# Nanobody mutations against the copper chaperone PCu(A)C

The target was the copper chaperone PCu(A)C from Pseudoalteromonas.

Target sequence: MYKRIMSALWMLLAVQSQAAEEALTIDSVVPSHMELAFPNDAKVYPDSSDFTVLNTVLMSNDSGERFATVTLKNQSSGRRTLTQKHLLALTANGQRIMPMELSEHFNGGETLSLTLSFGESKFPLLQVYTRN

Starting nanobody, numbered sequentially along the chain: QVQLQESGGGLVQPGGSLRLSCSASGSTLNIYRMGWYRQALGKQRELVANITYSGTAKYIDSVKGRFTISRDNAKNMVYLQMNSLKPEDTAVYFCNAKMYDGRGIFEFYDYWGQGTQVTVSS

Computed backbone of the complex, before any changes:
Amino acid sequence: MYKRIMSALWMLLAVQSQAAEEALTIDSVVPSHMELAFPNDAKVYPDSSDFTVLNTVLMSNDSGERFATVTLKNQSSGRRTLTQKHLLALTANGQRIMPMELSEHFNGGETLSLTLSFGESKFPLLQVYTRN
Amino acid sequence: QVQLQESGGGLVQPGGSLRLSCSASGSTLNIYRMGWYRQALGKQRELVANITYSGTAKYIDSVKGRFTISRDNAKNMVYLQMNSLKPEDTAVYFCNAKMYDGRGIFEFYDYWGQGTQVTVSS
């Protein structure tokens, strides 16, 4: 009787563990005005563009896969294409990484929200940024 | 629309080796994880190994040290090198690709191959 209940509990825990591993949770957000000074922190910039990050929600799962929902605006009056080269994320250990490959069209002045993958990292993302 | 095609299955003696290959075609951007699952007769499909876009691999305990997963992102290929095969490894092996769509409403997708039979018998 007791062993059968324990076996069913283990199956339920295994299923719950798999689902929790895949689920995204919100990470902390570093304020945009906070100055970060890592050792070996060379200023590394993405390709110049007319895109501005308006806000960012950083997310991850238990496997250490890093995602961000970013709201971006095309500041120009013309159509622009956002690619992975226009974005960098700063990790908590001072690395700068691009998101996985993407191609998104923005009309002039358009604001869109996108969810981006940054792959696996031991360290959470702190911010996502563009370059004018 | 991702299409997965497995190859490399077959019949092999215990202690033998096989190399499974899986190619991904179609809209392959945003595949963030690929893997191999297996399903033995009368059992549920189980993870064998997976590998992230950055190359981090994970294995179930029963295959650690015998199986190696690898990935070629440029070719959209994933491989499973299976060494020291045991009768317990007999199953249909399925390739899996996990993809996200970050445009509009954010979604996760799983894509599966049709499977390739691996039979380990004396």

All structures and binding effects here are model predictions, and experiments might show something different.

## The CDR3 aromatics

The first design carried Tyr100→Met in the binder's CDR3. The tyrosine had packed on the target's Phe67, Leu116 and Ser117 and hydrogen-bonded to the Ser117 backbone. With this mutation applied, predicted binding was reduced. The complex could not be modelled reliably, but a flexible methionine was probably a poor substitute for a flat ring lying against the target's strands.

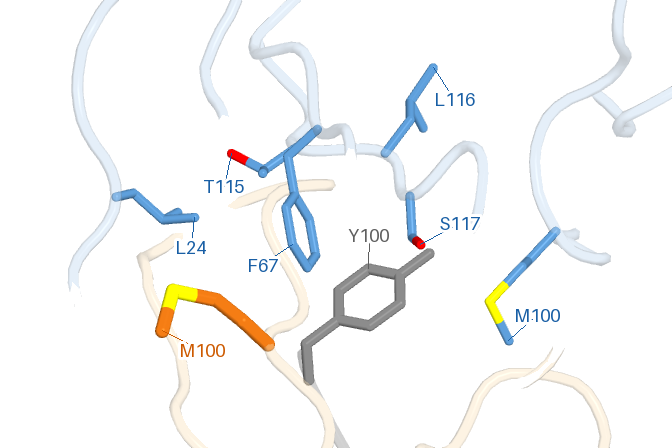
Tyr100→Met, overlaid on the parent's pose near target Phe67, Leu116 and Ser117, with the old side chain gray, the new one orange and target residues blue. These views use one predicted model apiece and draw its polar contacts as dashes; the text counts only contacts that most of the models share.

Phe108→Trp enlarged a CDR3 ring that rested on the target's Leu24 and Phe67. What it did, in the prediction, was weaken binding. No dependable pose emerged, and the indole may have been too bulky for this hydrophobic patch.

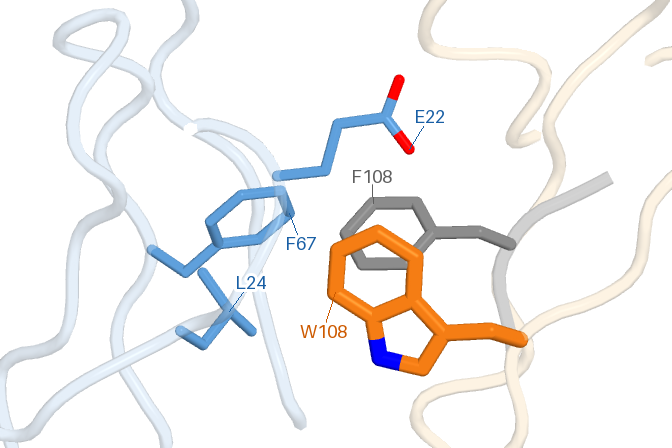
Phe108→Trp beside target Glu22, Leu24 and Phe67.

## CDR1, CDR2 and the neighbouring CDR3 positions

Ile31→Leu altered a CDR1 residue that only grazed the target's Met100. For this binder, the predicted association was disfavored relative to the parent. Its placement was uncertain, and so faint an original contact did not explain the loss.

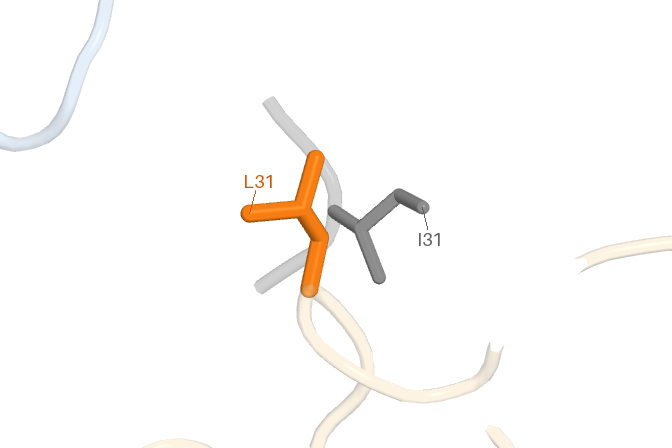
Ile31→Leu, with no target residue close enough to be drawn.

Thr52→Lys/Gly102→Tyr changed two loops at once. In CDR2, Thr52 had brushed the target's Glu65 and Glu120, while in CDR3, Gly102 had made a backbone-to-backbone hydrogen bond with target Thr115. The takeaway for the pair was that computed binding deteriorated. There was no trustworthy structure to inspect, and neither mutation could be blamed individually.

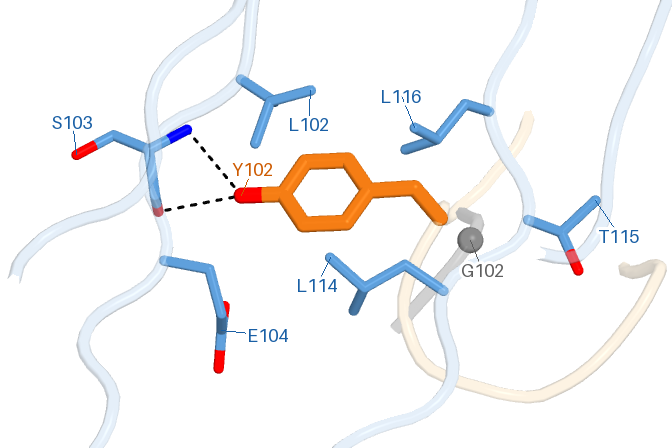
Gly102→Tyr among target Leu102, Glu104, Leu114 and Thr115.

Asn30→Asp placed a negative charge on a CDR1 residue in light contact with the target's Met100 and Glu101. With it in place, the target was predicted to be engaged less well than by the parent. The pose was unresolved, although repulsion from Glu101 was one plausible cause.

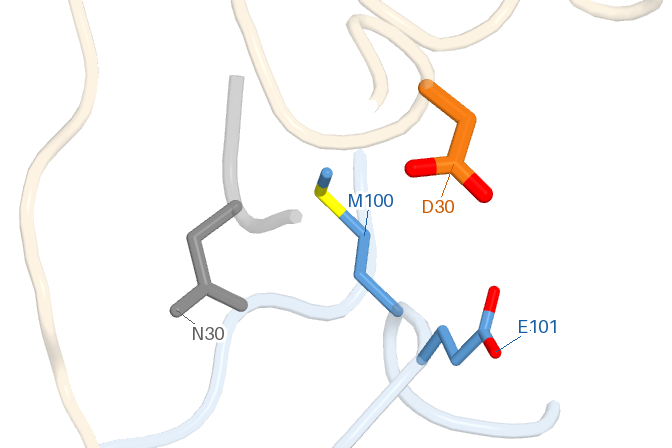
Asn30→Asp, overlaid on the parent's pose near target Met100 and Glu101.

Arg33→Tyr/Gly102→Asp replaced the CDR1 arginine that formed salt bridges with target Glu22 and Glu65, along with the glycine bonded to the target's Thr115 backbone. With both applied, expected binding was reduced, and no convincing complex was found. The pair removed a positive charge and added a negative one opposite an acidic surface, so either could have contributed.

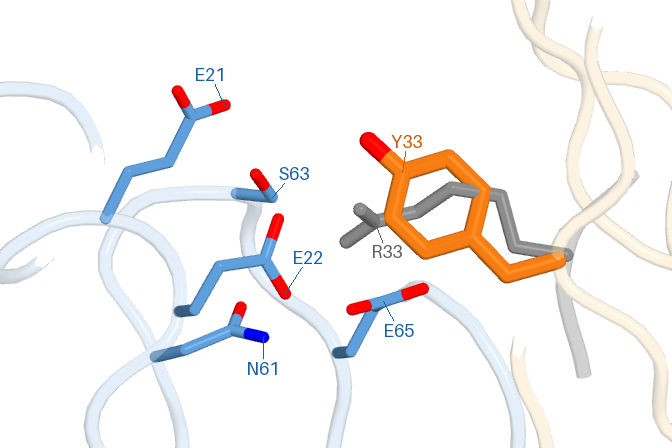
Arg33→Tyr, overlaid on the parent's pose near target Glu21, Glu22, Ser63 and Glu65.

Tyr100→Arg returned to the CDR3 ring that lay on the target's Phe67, Leu116 and Ser117. Its modelled effect was to reduce binding, and the binder could not be placed with confidence. Like methionine, arginine offered length without an aromatic ring, which suggested that the ring was what this site needed.

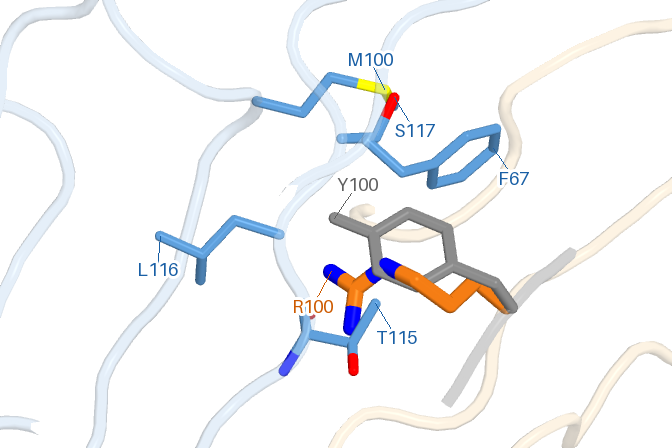
Tyr100→Arg, overlaid on the parent's pose near target Phe67, Thr115, Leu116 and Ser117.

Arg33→Tyr was then tried alone, again at the residue paired with target Glu22 and Glu65. For this design, the computed association was less favorable than the parent's. No firm pose was obtained, but this mutation was evidently enough to cause a loss by itself, probably because neutral tyrosine could not form the salt bridges.

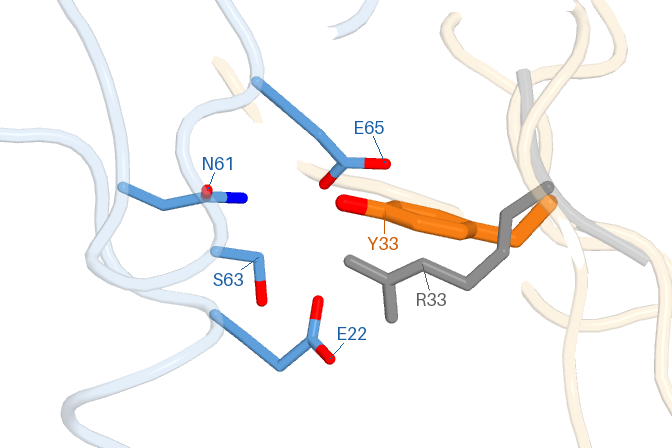
Arg33→Tyr as a single mutation, overlaid on the parent's pose near target Glu22, Ser63 and Glu65.

Ile31→Pro revisited the CDR1 position at the fringe of the target's Met100. Here the upshot was that predicted binding deteriorated, with the binding mode left in doubt. Since leucine had also fared worse, the isoleucine may have helped shape the loop, though the contacts could not show this.

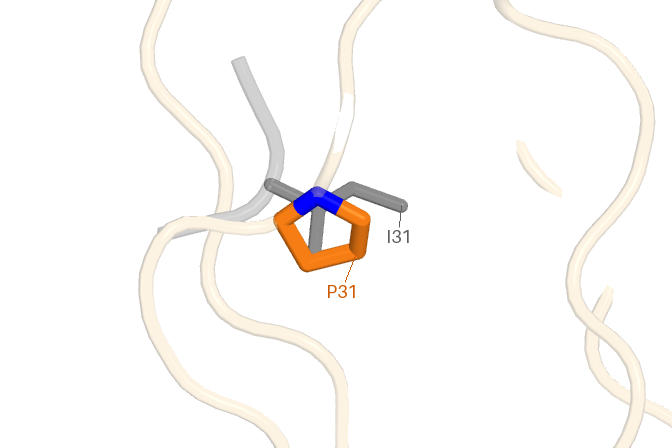
Ile31→Pro, with no target residue in drawing range.

Tyr53→Phe/Arg103→Asn altered a CDR2 ring that packed on target Met100 and a CDR3 arginine that lay against target Glu104. With these in place, the target was expected to be engaged worse than by the parent. No reliable arrangement was found. Losing either the hydroxyl or the positive charge near Glu104 might have mattered, and this design could not separate them.

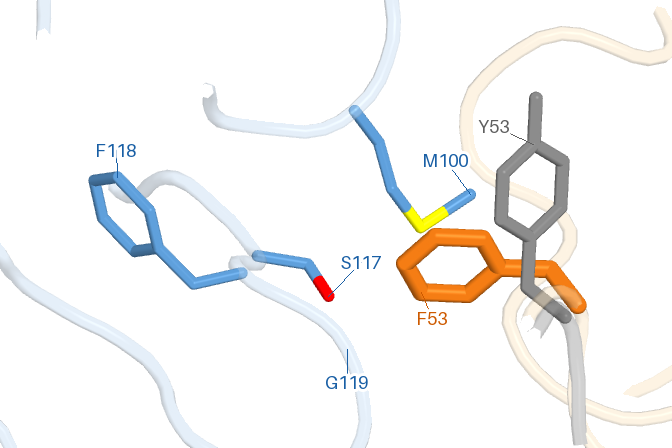
Tyr53→Phe, overlaid on the parent's pose near target Met100, Ser117, Phe118 and Gly119.

## CDR3 along the target's Thr115 strand

Gly102→Arg added a long, basic side chain where the binder had offered only a backbone hydrogen bond to target Thr115. With this mutation applied, predicted binding was enhanced, and the design became the parent.

Arg102 kept that bond, packed on the target's Leu102, Glu104 and Leu114, formed a salt bridge with Glu104 and hydrogen-bonded to the Glu101 backbone. Arginine probably suited the site because its aliphatic stem could lie on the leucines while its charged tip reached polar partners. The pose also shifted. The binder gained hydrogen bonds from Tyr37 to target Glu21 and from the Gly104 backbone to target Thr115, on which its Tyr100 now packed too. Its Leu29, Tyr32 and Phe106 lost their packing on target Glu101, Met100 and Phe67, respectively.

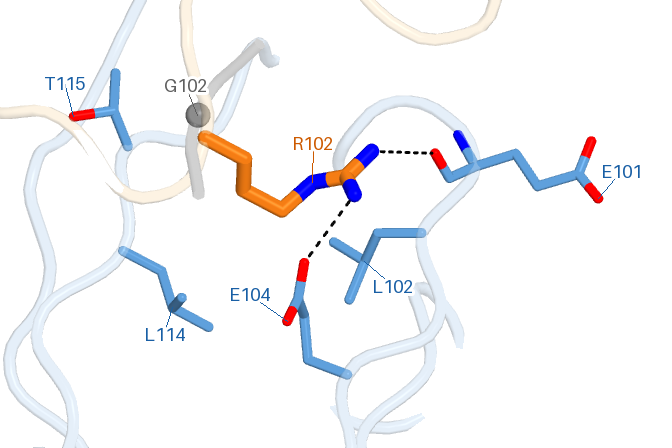
Gly102→Arg with target Glu101, Leu102, Glu104, Leu114 and Thr115.

Tyr100→Phe removed the hydroxyl from a residue that now packed on target Phe67, Thr115, Leu116 and Ser117 and hydrogen-bonded to the Ser117 backbone. What this did was boost computed binding, so it was carried forward with Arg102.

Phe100 still lay on Thr115, Leu116 and Ser117, but gave up the hydrogen bond and the Phe67 contact. Nearby, the binder's Arg102 gained a further hydrogen bond to the target's Thr115 backbone, and its Arg103 packed on target Leu114. Taken with the methionine and arginine designs, this suggested that the ring mattered more than the hydroxyl, whose removal may have let CDR3 settle better along the strand.

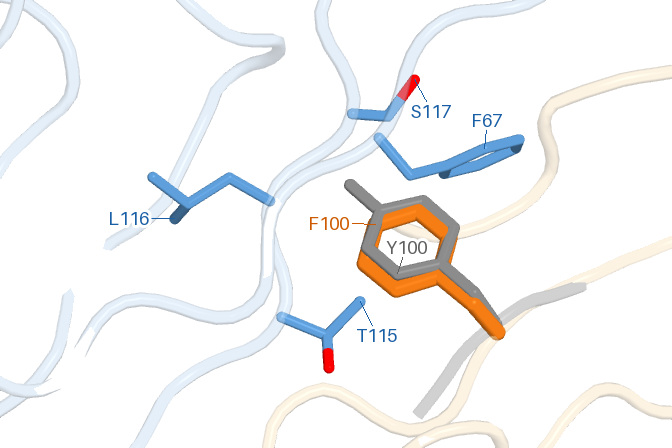
Tyr100→Phe, with the parent overlaid on the new pose, beside target Phe67, Thr115, Leu116 and Ser117.

## The edges of the interface

Leu29→Ile moved the branch point of a CDR1 side chain that only skimmed the target's Met100 and Glu101. For this binder, the predicted association was about on par with the parent, which was retained. Isoleucine made the same marginal contacts, so the target probably had little means of telling the two apart.

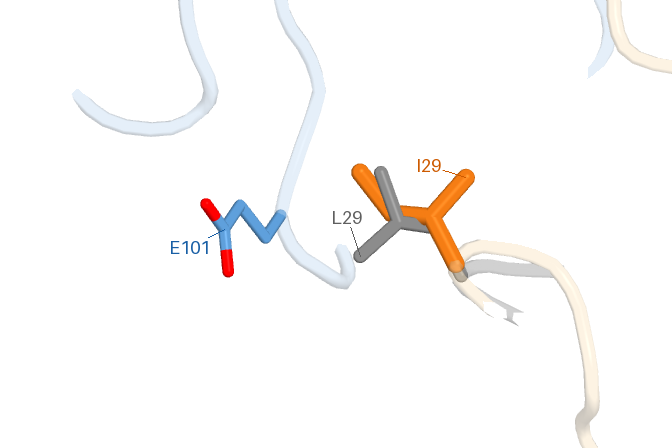
Leu29→Ile next to target Glu101.

Asn30→Glu changed a CDR1 residue that had no steady contact with the target in this parent. The takeaway was that predicted binding deteriorated sharply. No credible pose remained, and the contacts did not account for so large a loss. Both acidic replacements had now fared worse, consistent with repulsion from the target's Glu101 or a disturbed loop.

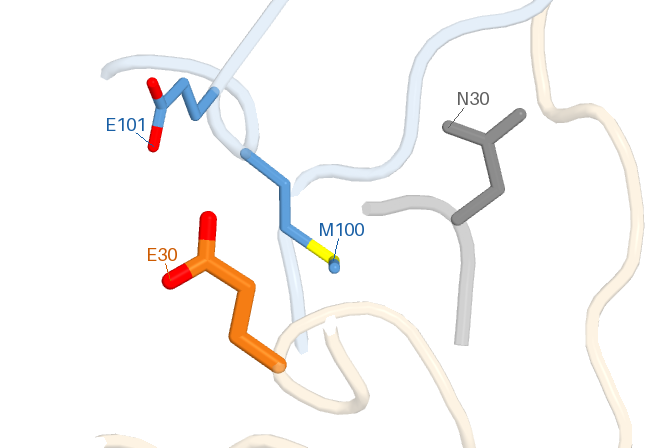
Asn30→Glu, overlaid on the parent's pose near target Met100 and Glu101.

Phe108→Tyr added a hydroxyl to the CDR3 ring on target Leu24 and Phe67. With it in place, the target was engaged worse in the model, and the parent was kept.

Tyr108 hydrogen-bonded to the target's Glu22 backbone and packed on Glu22, Ala23 and Leu24, but left Phe67. The binder's Phe100 and Phe106 picked up packing on target Phe67 and Leu24, respectively, while its Arg102 lost packing on target Glu104. The new hydrogen bond apparently did not pay for this rearrangement. As with tryptophan, a larger and more polar ring seemed to fit less well than phenylalanine.

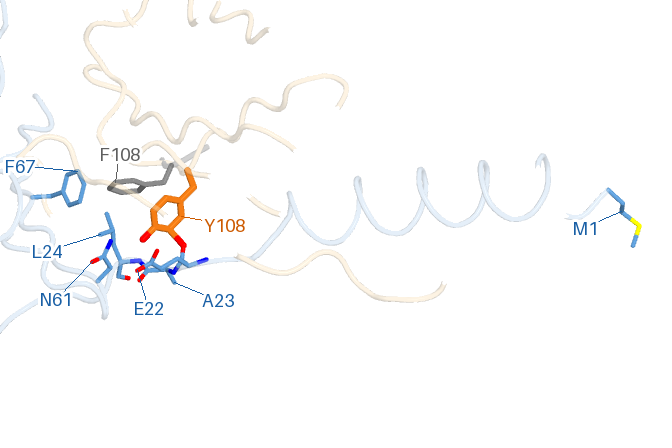
Phe108→Tyr among target Glu22, Ala23, Leu24 and Phe67.

## CDR1 and CDR2 opposite the target's Glu65 and Met100

Arg33→Lys/Tyr53→Trp combined a shorter basic residue with a larger ring. Arg33 had formed salt bridges with target Glu22 and Glu65, packed on Glu65 and hydrogen-bonded to Ser63, while Tyr53 had rested on target Met100. With both applied, predicted binding was greatly enhanced, and both were carried forward.

Lys33 preserved the salt bridges without the arginine's other contacts. Trp53 spread across the target's Pro99, Met100, Ser117, Phe118 and Gly119 and hydrogen-bonded to Ser117. The pose shifted again, with the binder's Leu29 regaining its packing on target Glu101 and its Tyr32 leaving target Glu65. The broad indole contact was a plausible source of the gain, but neither mutation was tried alone, so the credit belonged to the pair.

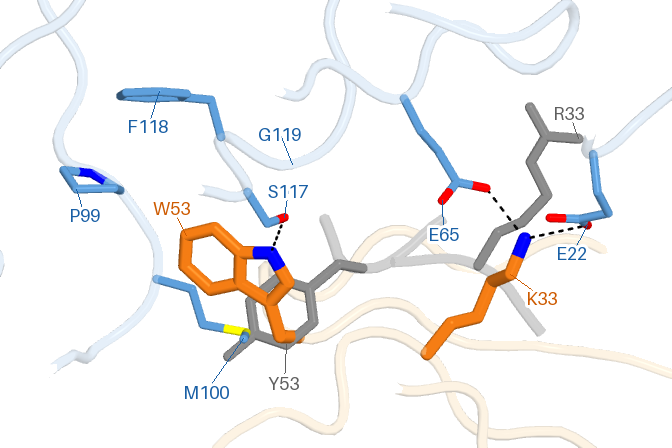
Arg33→Lys/Tyr53→Trp with target Glu22, Glu65, Pro99, Met100, Ser117, Phe118 and Gly119.

## What the predictions favored for this target

The best design carried Arg33→Lys/Tyr53→Trp/Tyr100→Phe/Gly102→Arg. Its interface was modelled with confidence, and it was predicted to bind far better than the starting nanobody.

Final sequence: QVQLQESGGGLVQPGGSLRLSCSASGSTLNIYKMGWYRQALGKQRELVANITWSGTAKYIDSVKGRFTISRDNAKNMVYLQMNSLKPEDTAVYFCNAKMFDRRGIFEFYDYWGQGTQVTVSS

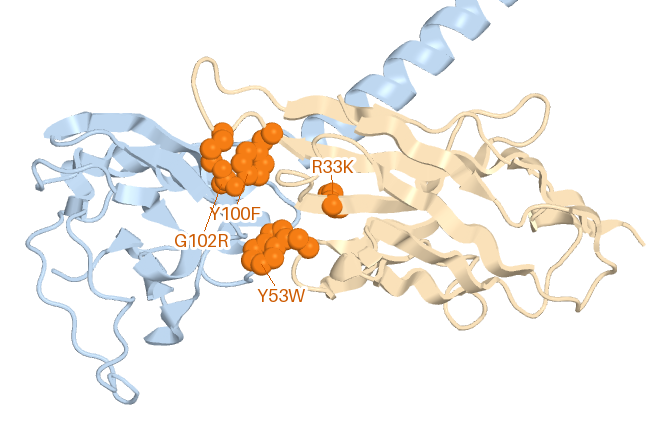
The whole final complex, with the target pale blue, the binder pale orange and the side chains that differ from the start shown as orange spheres.

The predictions favored positive charge opposite the target's glutamates. Binder position 33 needed a basic side chain for Glu22 and Glu65. Position 102 did best with arginine, which reached target Glu104 and covered Leu102 and Leu114 while keeping the backbone bond to Thr115. In the final model, the binder's Arg103 also formed a salt bridge with Glu104.

Aromatic rings supplied much of the packing. Phenylalanine was preferred at binder position 100, where it finally lay on target Phe67, Met100, Thr115 and Ser117, and at position 108, on target Leu24 and Phe67. Tryptophan at 53, introduced together with Lys33, covered the surface around the target's Met100 and Phe118.

Binder position 29 accepted either leucine or isoleucine. The changes to avoid, according to the predictions, were acidic residues at 30, leucine or proline at 31, loss of the positive charge at 33, non-aromatic side chains at 100, and larger or more polar rings at 108.